Scientist: The target is a type II toxin-antitoxin system VapC family toxin from Actinomycetes.

Target sequence: MAGRRVAGDGTLVLDSEGLSKLVSGDARARSYLEIARGRRARVVVSAITLTEVLRGGAGDVLVHRVLSRIAIVPVSAEIARAAGELLGATGLSGHRCAIDAVVAATALDLARPVVILTSDPDDLNQLVDEPERPKHERVVVRHV

Starting nanobody, numbered sequentially: EVQLVESGGGLVQAGGSLRLSCVASGITISDDDMAWYRQPPGNERDWVATIMDDEPIYADSVKGRFTVSRDNAKNTLYLQMNSLEPEDTATYYCWDLDKEIWGQGTLVTVSS

This is the structural model for those sequences.
């Protein structure tokens, strides 16, 4: 991946709610996107998020327009395994939190600094917690 | 009466310096993500700098010349602008991302 190492500063991850807020034009979500673009950060979603936001109909038009401008990160077997380990370590319910765990595992594997936008930060905060890592290197969850 | 009030703008010669202040009242900004934006005449509002978890982040166009900081005791966000260029001419706005509040803006004019 040599040609992809030279980029901006870090990664912005949108979960389904973060993506939906951006699609609807939410001011806070847009501000975080502007900051990411200005610092040349990657803007991504996990491929698992597509299962939450796309239904195959005309209502998807605006979602596809936004997705055309951001990267979709596939869910590899390694990411899925890491997500399961996060659930085990946190004690969160696998059935309730599987998608959040995939998003968290993806974020933890991306170029730092990483910011996750979500409307429900509690579970993601637990899943991405890295108390032994320096604060400025941690994955950060922001509520939108 | 929640508000952000910017000050410190004015006319300055190229190469000069200015320090902008954004004083918050009715809210506490110490735990908030705070940003500076600017709107050049006739153009859209552009991001300048953010302070997030006390770490500053800068747009490429100002990196090395501008410094964002916060004084929690004074509930104030600062933007120190050095080595100013005519392209820095704009109205500068303070933005509280957590509370979604903009300041009124302060005009900076950089003459050549």
């Amino acid at each position: 991946m040599a040609g992809r190492r030279v980029a901006g500063d870090g990664t912005l991850v949108l979960d389904s709610e973060g993506l939906s807020k951006l699609v609807s034009g939410d001011a806070r979500a847009r501000s975080y996107l502007e900051i990411a673009r200005g610092r040349r950060a990657r803007v991504v979603v996990s491929a698992i998020t597509l299962t939450e936001v796309l239904r195959g109909g005309a209502g998807d038009v605006l979602v596809h327009r936004v997705l055309s401008r951001i990267a979709i990160v596939p869910v590899s077997a390694e990411i899925a395994r890491a997500a399961g380990e996060l659930l085990g370590a946190t004690g969160l319910s696998g059935h309730r939190c599987a998608i959040d765990a995939v998003v968290a595992a993806t974020a933890l594997d991306l170029a730092r600094p990483v910011v996750i936008l979500t409307s429900d930060p509690d579970d993601l905060n637990q899943l991405v917690d890295e108390p032994e890592r320096p604060k400025h290197e941690r994955v950060v969850v922001r509520h939108v | 009466e929640v508000q952000l009030v910017e000050s410190g703008g004015g006319l300055v010669q190229a190469g000069g310096s200015l320090r902008l202040s954004c004083v918050a009242s009715g809210i506490t900004i110490s735990d908030d993500d705070m940003a500076w934006y600017r709107q050049p005449p006739g153009n859209e509002r552009d991001w300048v700098a953010t302070i997030m978890d006390d770490e500053p982040i800068y747009a490429d166009s100002v990196k090395g010349r501008f410094t964002v900081s916060r004084d929690n005791a004074k509930n104030t966000l600062y933007l120190q602008m050095n080595s100013l260029e005519p392209e820095d001419t704009a109205t500068y706005y303070c933005w509280d991302l957590d509370k979604e509040i903009w300041g009124q803006g302060t005009l900076v004019t950089v003459s050549s």

The structures and binding changes are all computed from modelled interfaces rather than measured. What do D33N and D98N do?

Colleague: D33, in the binder's CDR1, hydrogen-bonds to target Y32 and forms a salt bridge with target R142. D98, in CDR3, makes a backbone hydrogen bond with target R28. The variant ranks far worse, and no reliable binding geometry emerges. Asparagine keeps the shape but drops the charge, so the missing attraction to R142 may matter.

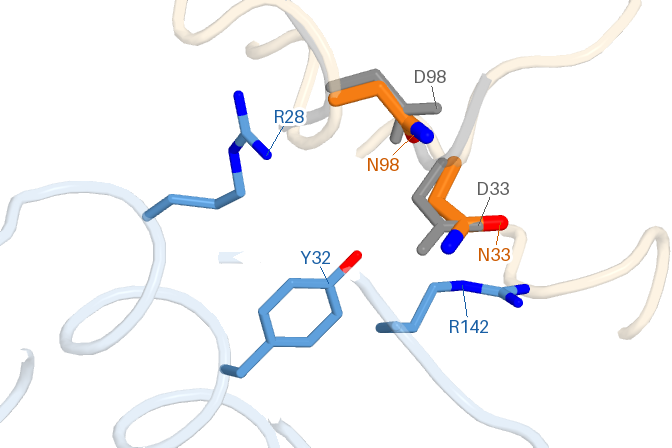
D33N and D98N are overlaid on the baseline pose near target R28, Y32 and R142, with old side chains gray, new ones orange and target residues blue. Throughout, dashed lines are the polar contacts of just the one model drawn; the discussion ignores those that don't recur across predictions.

Scientist: What about D33M with L97E?

Colleague: Besides D33, this replaces CDR3's L97, which rests against target S31 and Y32 and has a backbone hydrogen bond with target R28. Predicted binding is much weaker, and the binder's placement is uncertain. Methionine cannot form a salt bridge and glutamate puts charge where leucine packed, so either could be responsible.

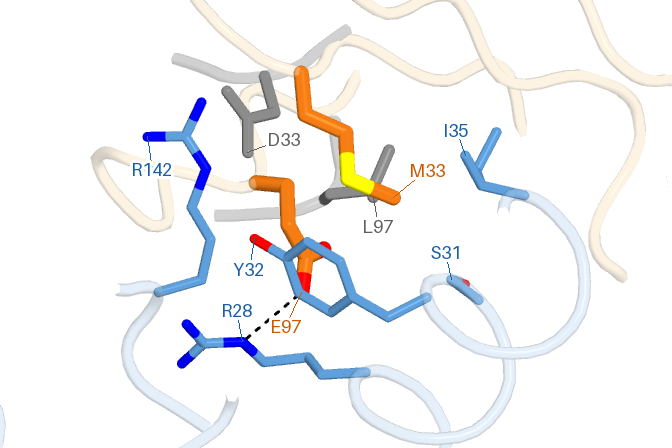
D33M and L97E are shown with target R28, S31, Y32 and R142.

Scientist: And shortening two acids, with E55D and E100D?

Colleague: CDR2's E55 lies against target H136. CDR3's E100 forms a salt bridge with target R28, though it sits near the like-charged target D26. The modelled interface deteriorates. D55 only grazes H136, D100 finds no lasting partner, and binder W95 loses its hydrogen bond to target S31. The aspartates probably lack the reach.

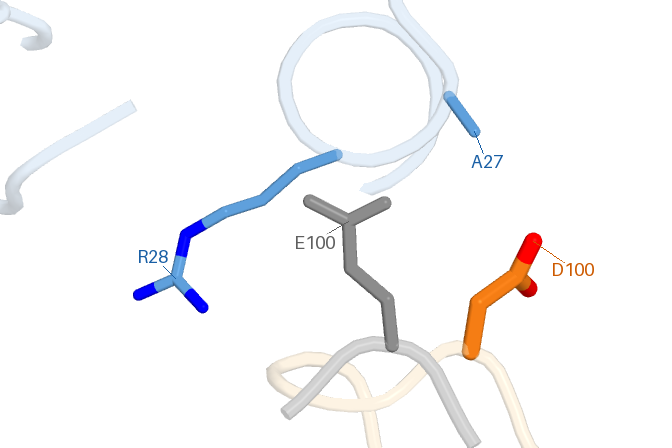
E100D is shown with target A27 and R28.

Scientist: How does D33L with D53Y fare?

Colleague: D53, in CDR2, shares target R142 with D33, each forming a salt bridge. This variant scores far below the baseline and cannot be positioned with confidence. Leaving that arginine without either acidic partner is a plausible cause.

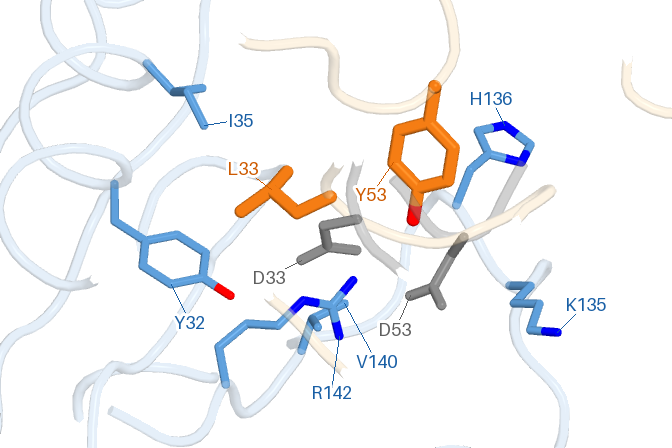
D33L and D53Y are shown with target Y32, H136, V140 and R142.

Scientist: What happens with T50W and I57W?

Colleague: These CDR2 residues face a target helix, T50 touching its I35 and I57 its R39. The pair is predicted to diminish binding sharply, leaving no trustworthy arrangement. Two tryptophans may be too bulky here together.

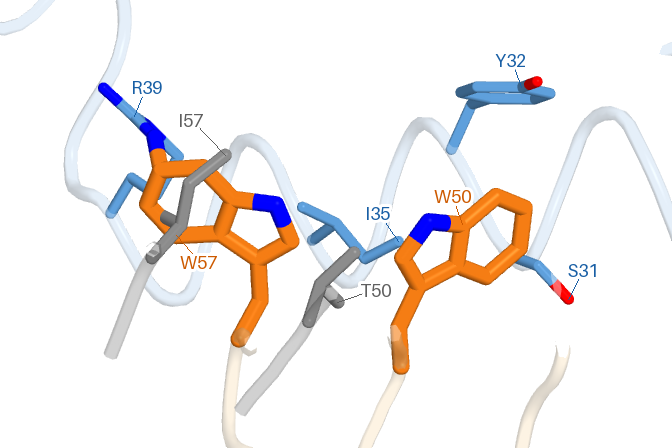
T50W and I57W are shown with target Y32, I35 and R39.

Scientist: And T50V with D53G?

Colleague: These alter the contact with target I35 and the salt bridge to target R142. The variant ranks worse. The binder sits differently, with V50 still against I35 but G53 making no consistent contact. Valine resembles threonine in shape, so the lost salt bridge seems the likelier cause.

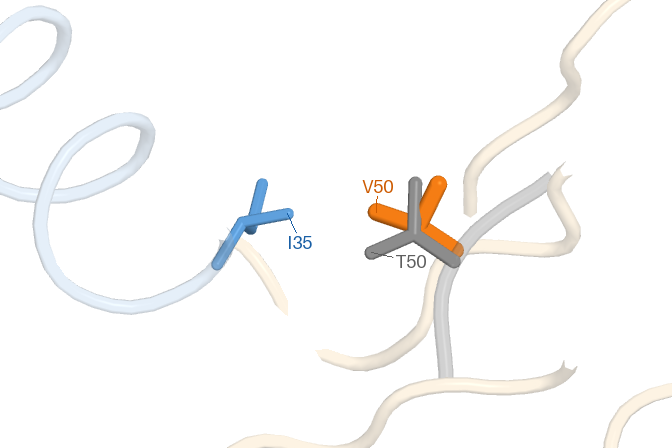
T50V is shown with target I35.

Scientist: What do L97H and D98S give?

Colleague: Both original residues make backbone hydrogen bonds with target R28, and L97 also meets target S31 and Y32. Predicted binding is weaker. H97 keeps its backbone bond and the S31 contact but trades Y32 for target I35, while S98 just brushes R28. A polar ring may suit this patch less than an aliphatic chain.

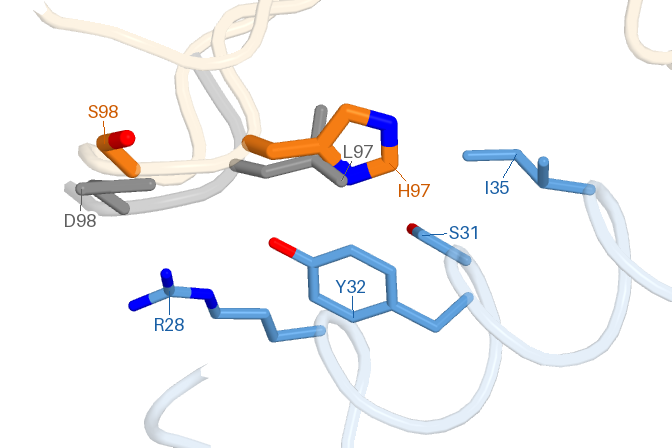
L97H and D98S are shown with target R28, S31, Y32 and I35.

Scientist: How about D33E with M52E?

Colleague: Like D33, CDR2's M52 contacts target Y32 and R142. The modelled interface deteriorates badly, and where the binder sits is unresolved. Extra negative charge near the arginine is apparently not enough. E33 may be too long, or E52 a poor substitute for methionine's nonpolar surface.

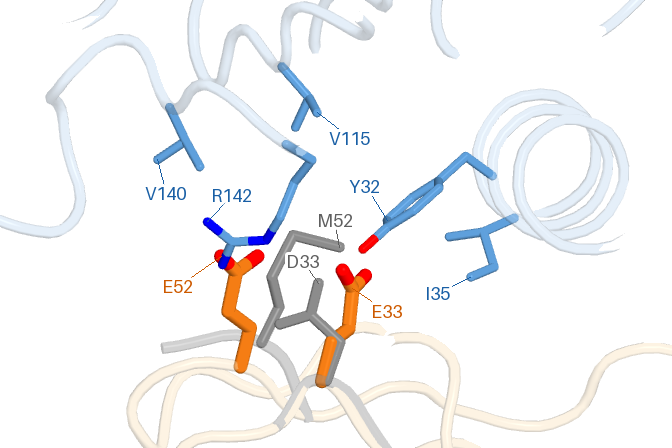
D33E and M52E are overlaid on the baseline pose near target Y32, V115 and R142.

Scientist: And D33Y with D53R?

Colleague: Both acids that pair with target R142 are replaced. The result ranks far below the baseline, without a dependable docking position. Beyond removing the salt bridges, it brings a positive charge toward R142, which likely repels it.

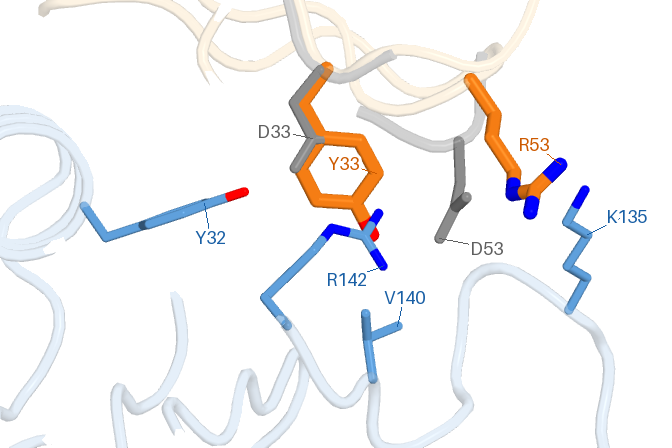
D33Y and D53R are overlaid on the baseline pose near target Y32, K135 and R142.

Scientist: What does L97I with D98S do?

Colleague: Again, L97 lies against target S31 and Y32, and both residues have backbone bonds with target R28. The modelled interface improves, and this variant becomes the baseline. I97 nestles against R28, S31 and Y32, while S98 touches the target only lightly. Binder D33 adds packing with Y32, though framework W47 exchanges target I35 and R39 for E34. The histidine variant also carried D98S, so isoleucine beats histidine here, probably through better nonpolar packing. Serine's own effect is unknown.

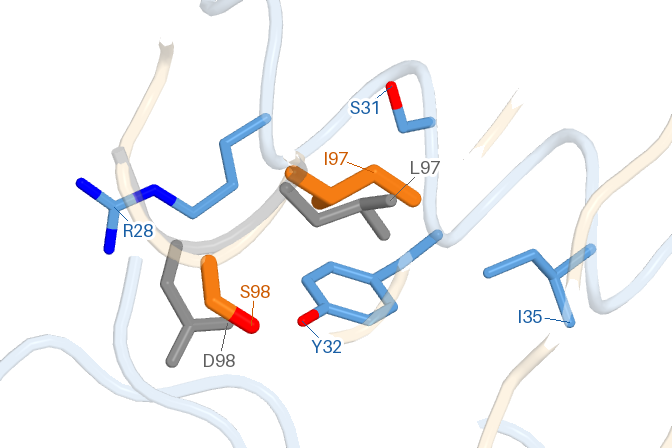
L97I and D98S are shown with target R28, S31, Y32 and I35.

Scientist: From there, what about I97D and S98D?

Colleague: I97 contacts target R28, S31 and Y32, and S98 skims R28 and Y32. The variant scores below the new baseline. The binder shifts, with D97 hydrogen-bonding to Y32 and D98 forming a salt bridge with target R142, while binder D33 loses its hold on Y32. The new polar contacts seem not to repay those given up.

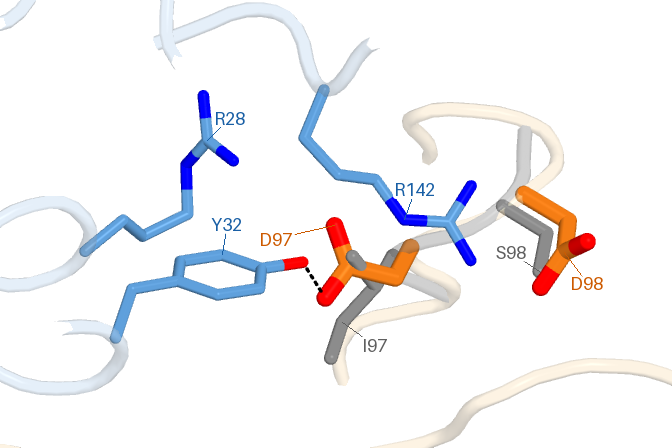
I97D and S98D are shown with target R28, Y32 and R142, with the baseline binder overlaid on the variant's pose.

Scientist: And D33I with I57W?

Colleague: D33 engages target Y32 and R142, and I57 now lies against target G38 and R39. These mutations are predicted to diminish binding. The binder adopts another orientation, with I33 against target A27 and R28, and W57 spread over target Y32, I35, R39 and R142. A tryptophan can thus find room, but its broad contact may not make up for the lost salt bridge.

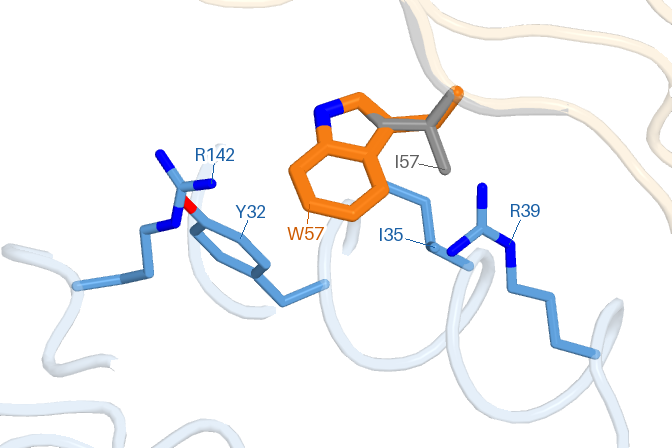
I57W is shown with target Y32, I35, R39 and R142, with the baseline binder overlaid on the variant's pose.

Scientist: How do D33E and D53W turn out?

Colleague: Each original aspartate pairs with target R142. Predicted binding is far weaker, and no credible pose is found. Glutamate preserves the charge at 33 but changes its reach, and tryptophan swaps the other charge for bulk, so the fit around the arginine is probably disturbed.

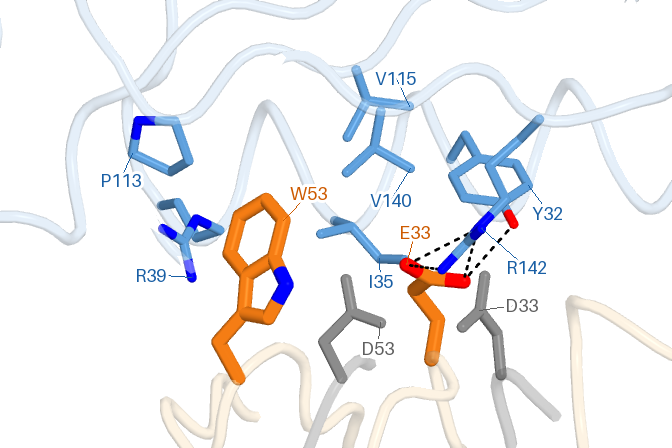
D33E and D53W are shown with target Y32, V115, V140 and R142.

Scientist: What about M52Y with I57F?

Colleague: In this baseline M52 touches target Y32, I35, V115 and R142, and I57 touches target G38 and R39. The variant ranks much worse, with its placement in doubt. Rigid rings may not fit where the aliphatic chains do, though their effects cannot be separated.

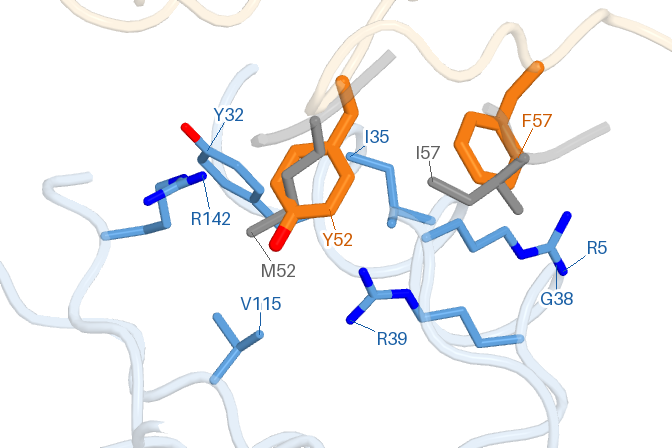
M52Y and I57F are shown with target Y32, I35, R39, V115 and R142.

Scientist: And I57L with E100L?

Colleague: I57 meets target G38 and R39, while E100 has its salt bridge to target R28, close to target D26. The pair is predicted to boost binding and is carried forward. L57 rests on R39, L100 lies against target A27 and R28, and binder W47 regains target I35 and R39. Leucine at 100 may help by keeping contact with R28 while removing repulsion from D26. Aspartate there kept the charge and lost the contact. I57L could also contribute.

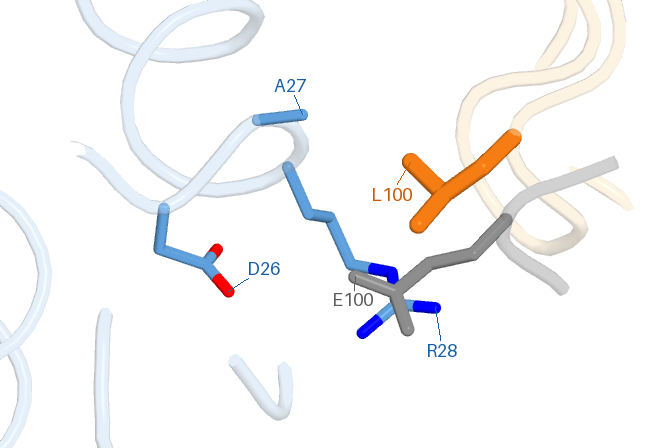
E100L is shown with target D26, A27 and R28.

Scientist: What do E55Q and Y58P do?

Colleague: In CDR2, E55 leans on target H136, and Y58 makes only glancing contact with target R39. This variant scores above the baseline and replaces it. Q55 and P58 keep much the same contacts, so these do not explain the gain. Elsewhere, framework D60 gains a backbone-to-backbone hydrogen bond with target G38, and framework Y37 adds packing against target E34. Proline may subtly reshape the neighbouring backbone.

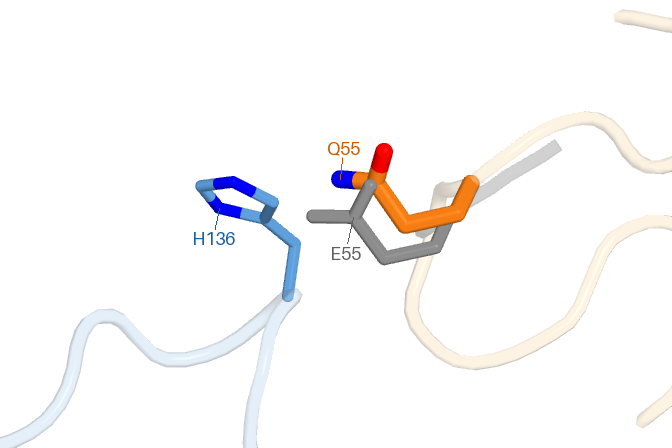
E55Q is shown with target H136.

Scientist: Which design is best overall?

Colleague: That one, carrying E55Q, I57L, Y58P, L97I, D98S and E100L. It ranks far better than the start, with a confidently predicted interface.

Its sequence is: EVQLVESGGGLVQAGGSLRLSCVASGITISDDDMAWYRQPPGNERDWVATIMDDQPLPADSVKGRFTVSRDNAKNTLYLQMNSLEPEDTATYYCWDISKLIWGQGTLVTVSS

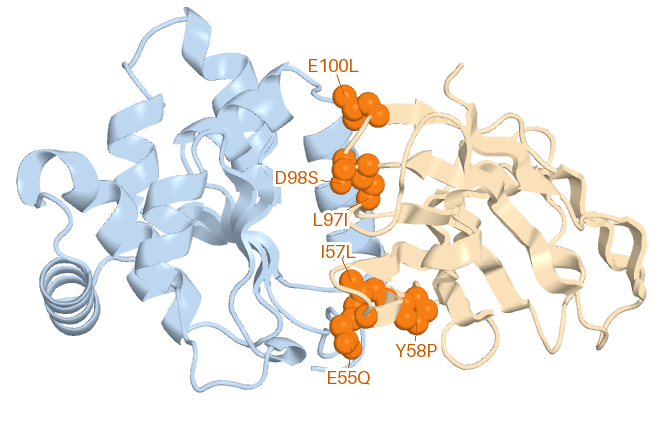
The final complex shows the target in pale blue and the binder in pale orange, with mutated side chains as orange spheres.

Scientist: So what does this target want from a binder?

Colleague: The predictions favor aspartates at binder positions 33 and 53 around target R142, with M52 against target Y32 and R142. Every variant replacing one of these ranks worse, although always alongside a second mutation. Along the target's helical face, they favor moderate aliphatic side chains: I97 against R28, S31 and Y32, L100 against A27 and R28, and L57 against R39.

Binder W47 and T50 cover target I35, Y37 and W95 hydrogen-bond to target E34 and S31 respectively, and D60 pairs with target R40. Position 55 seems to need enough length to reach target H136, but no charge. The predictions argue against stripping the acids from around R142, placing histidine or an acid at 97, and crowding CDR2 with aromatic rings.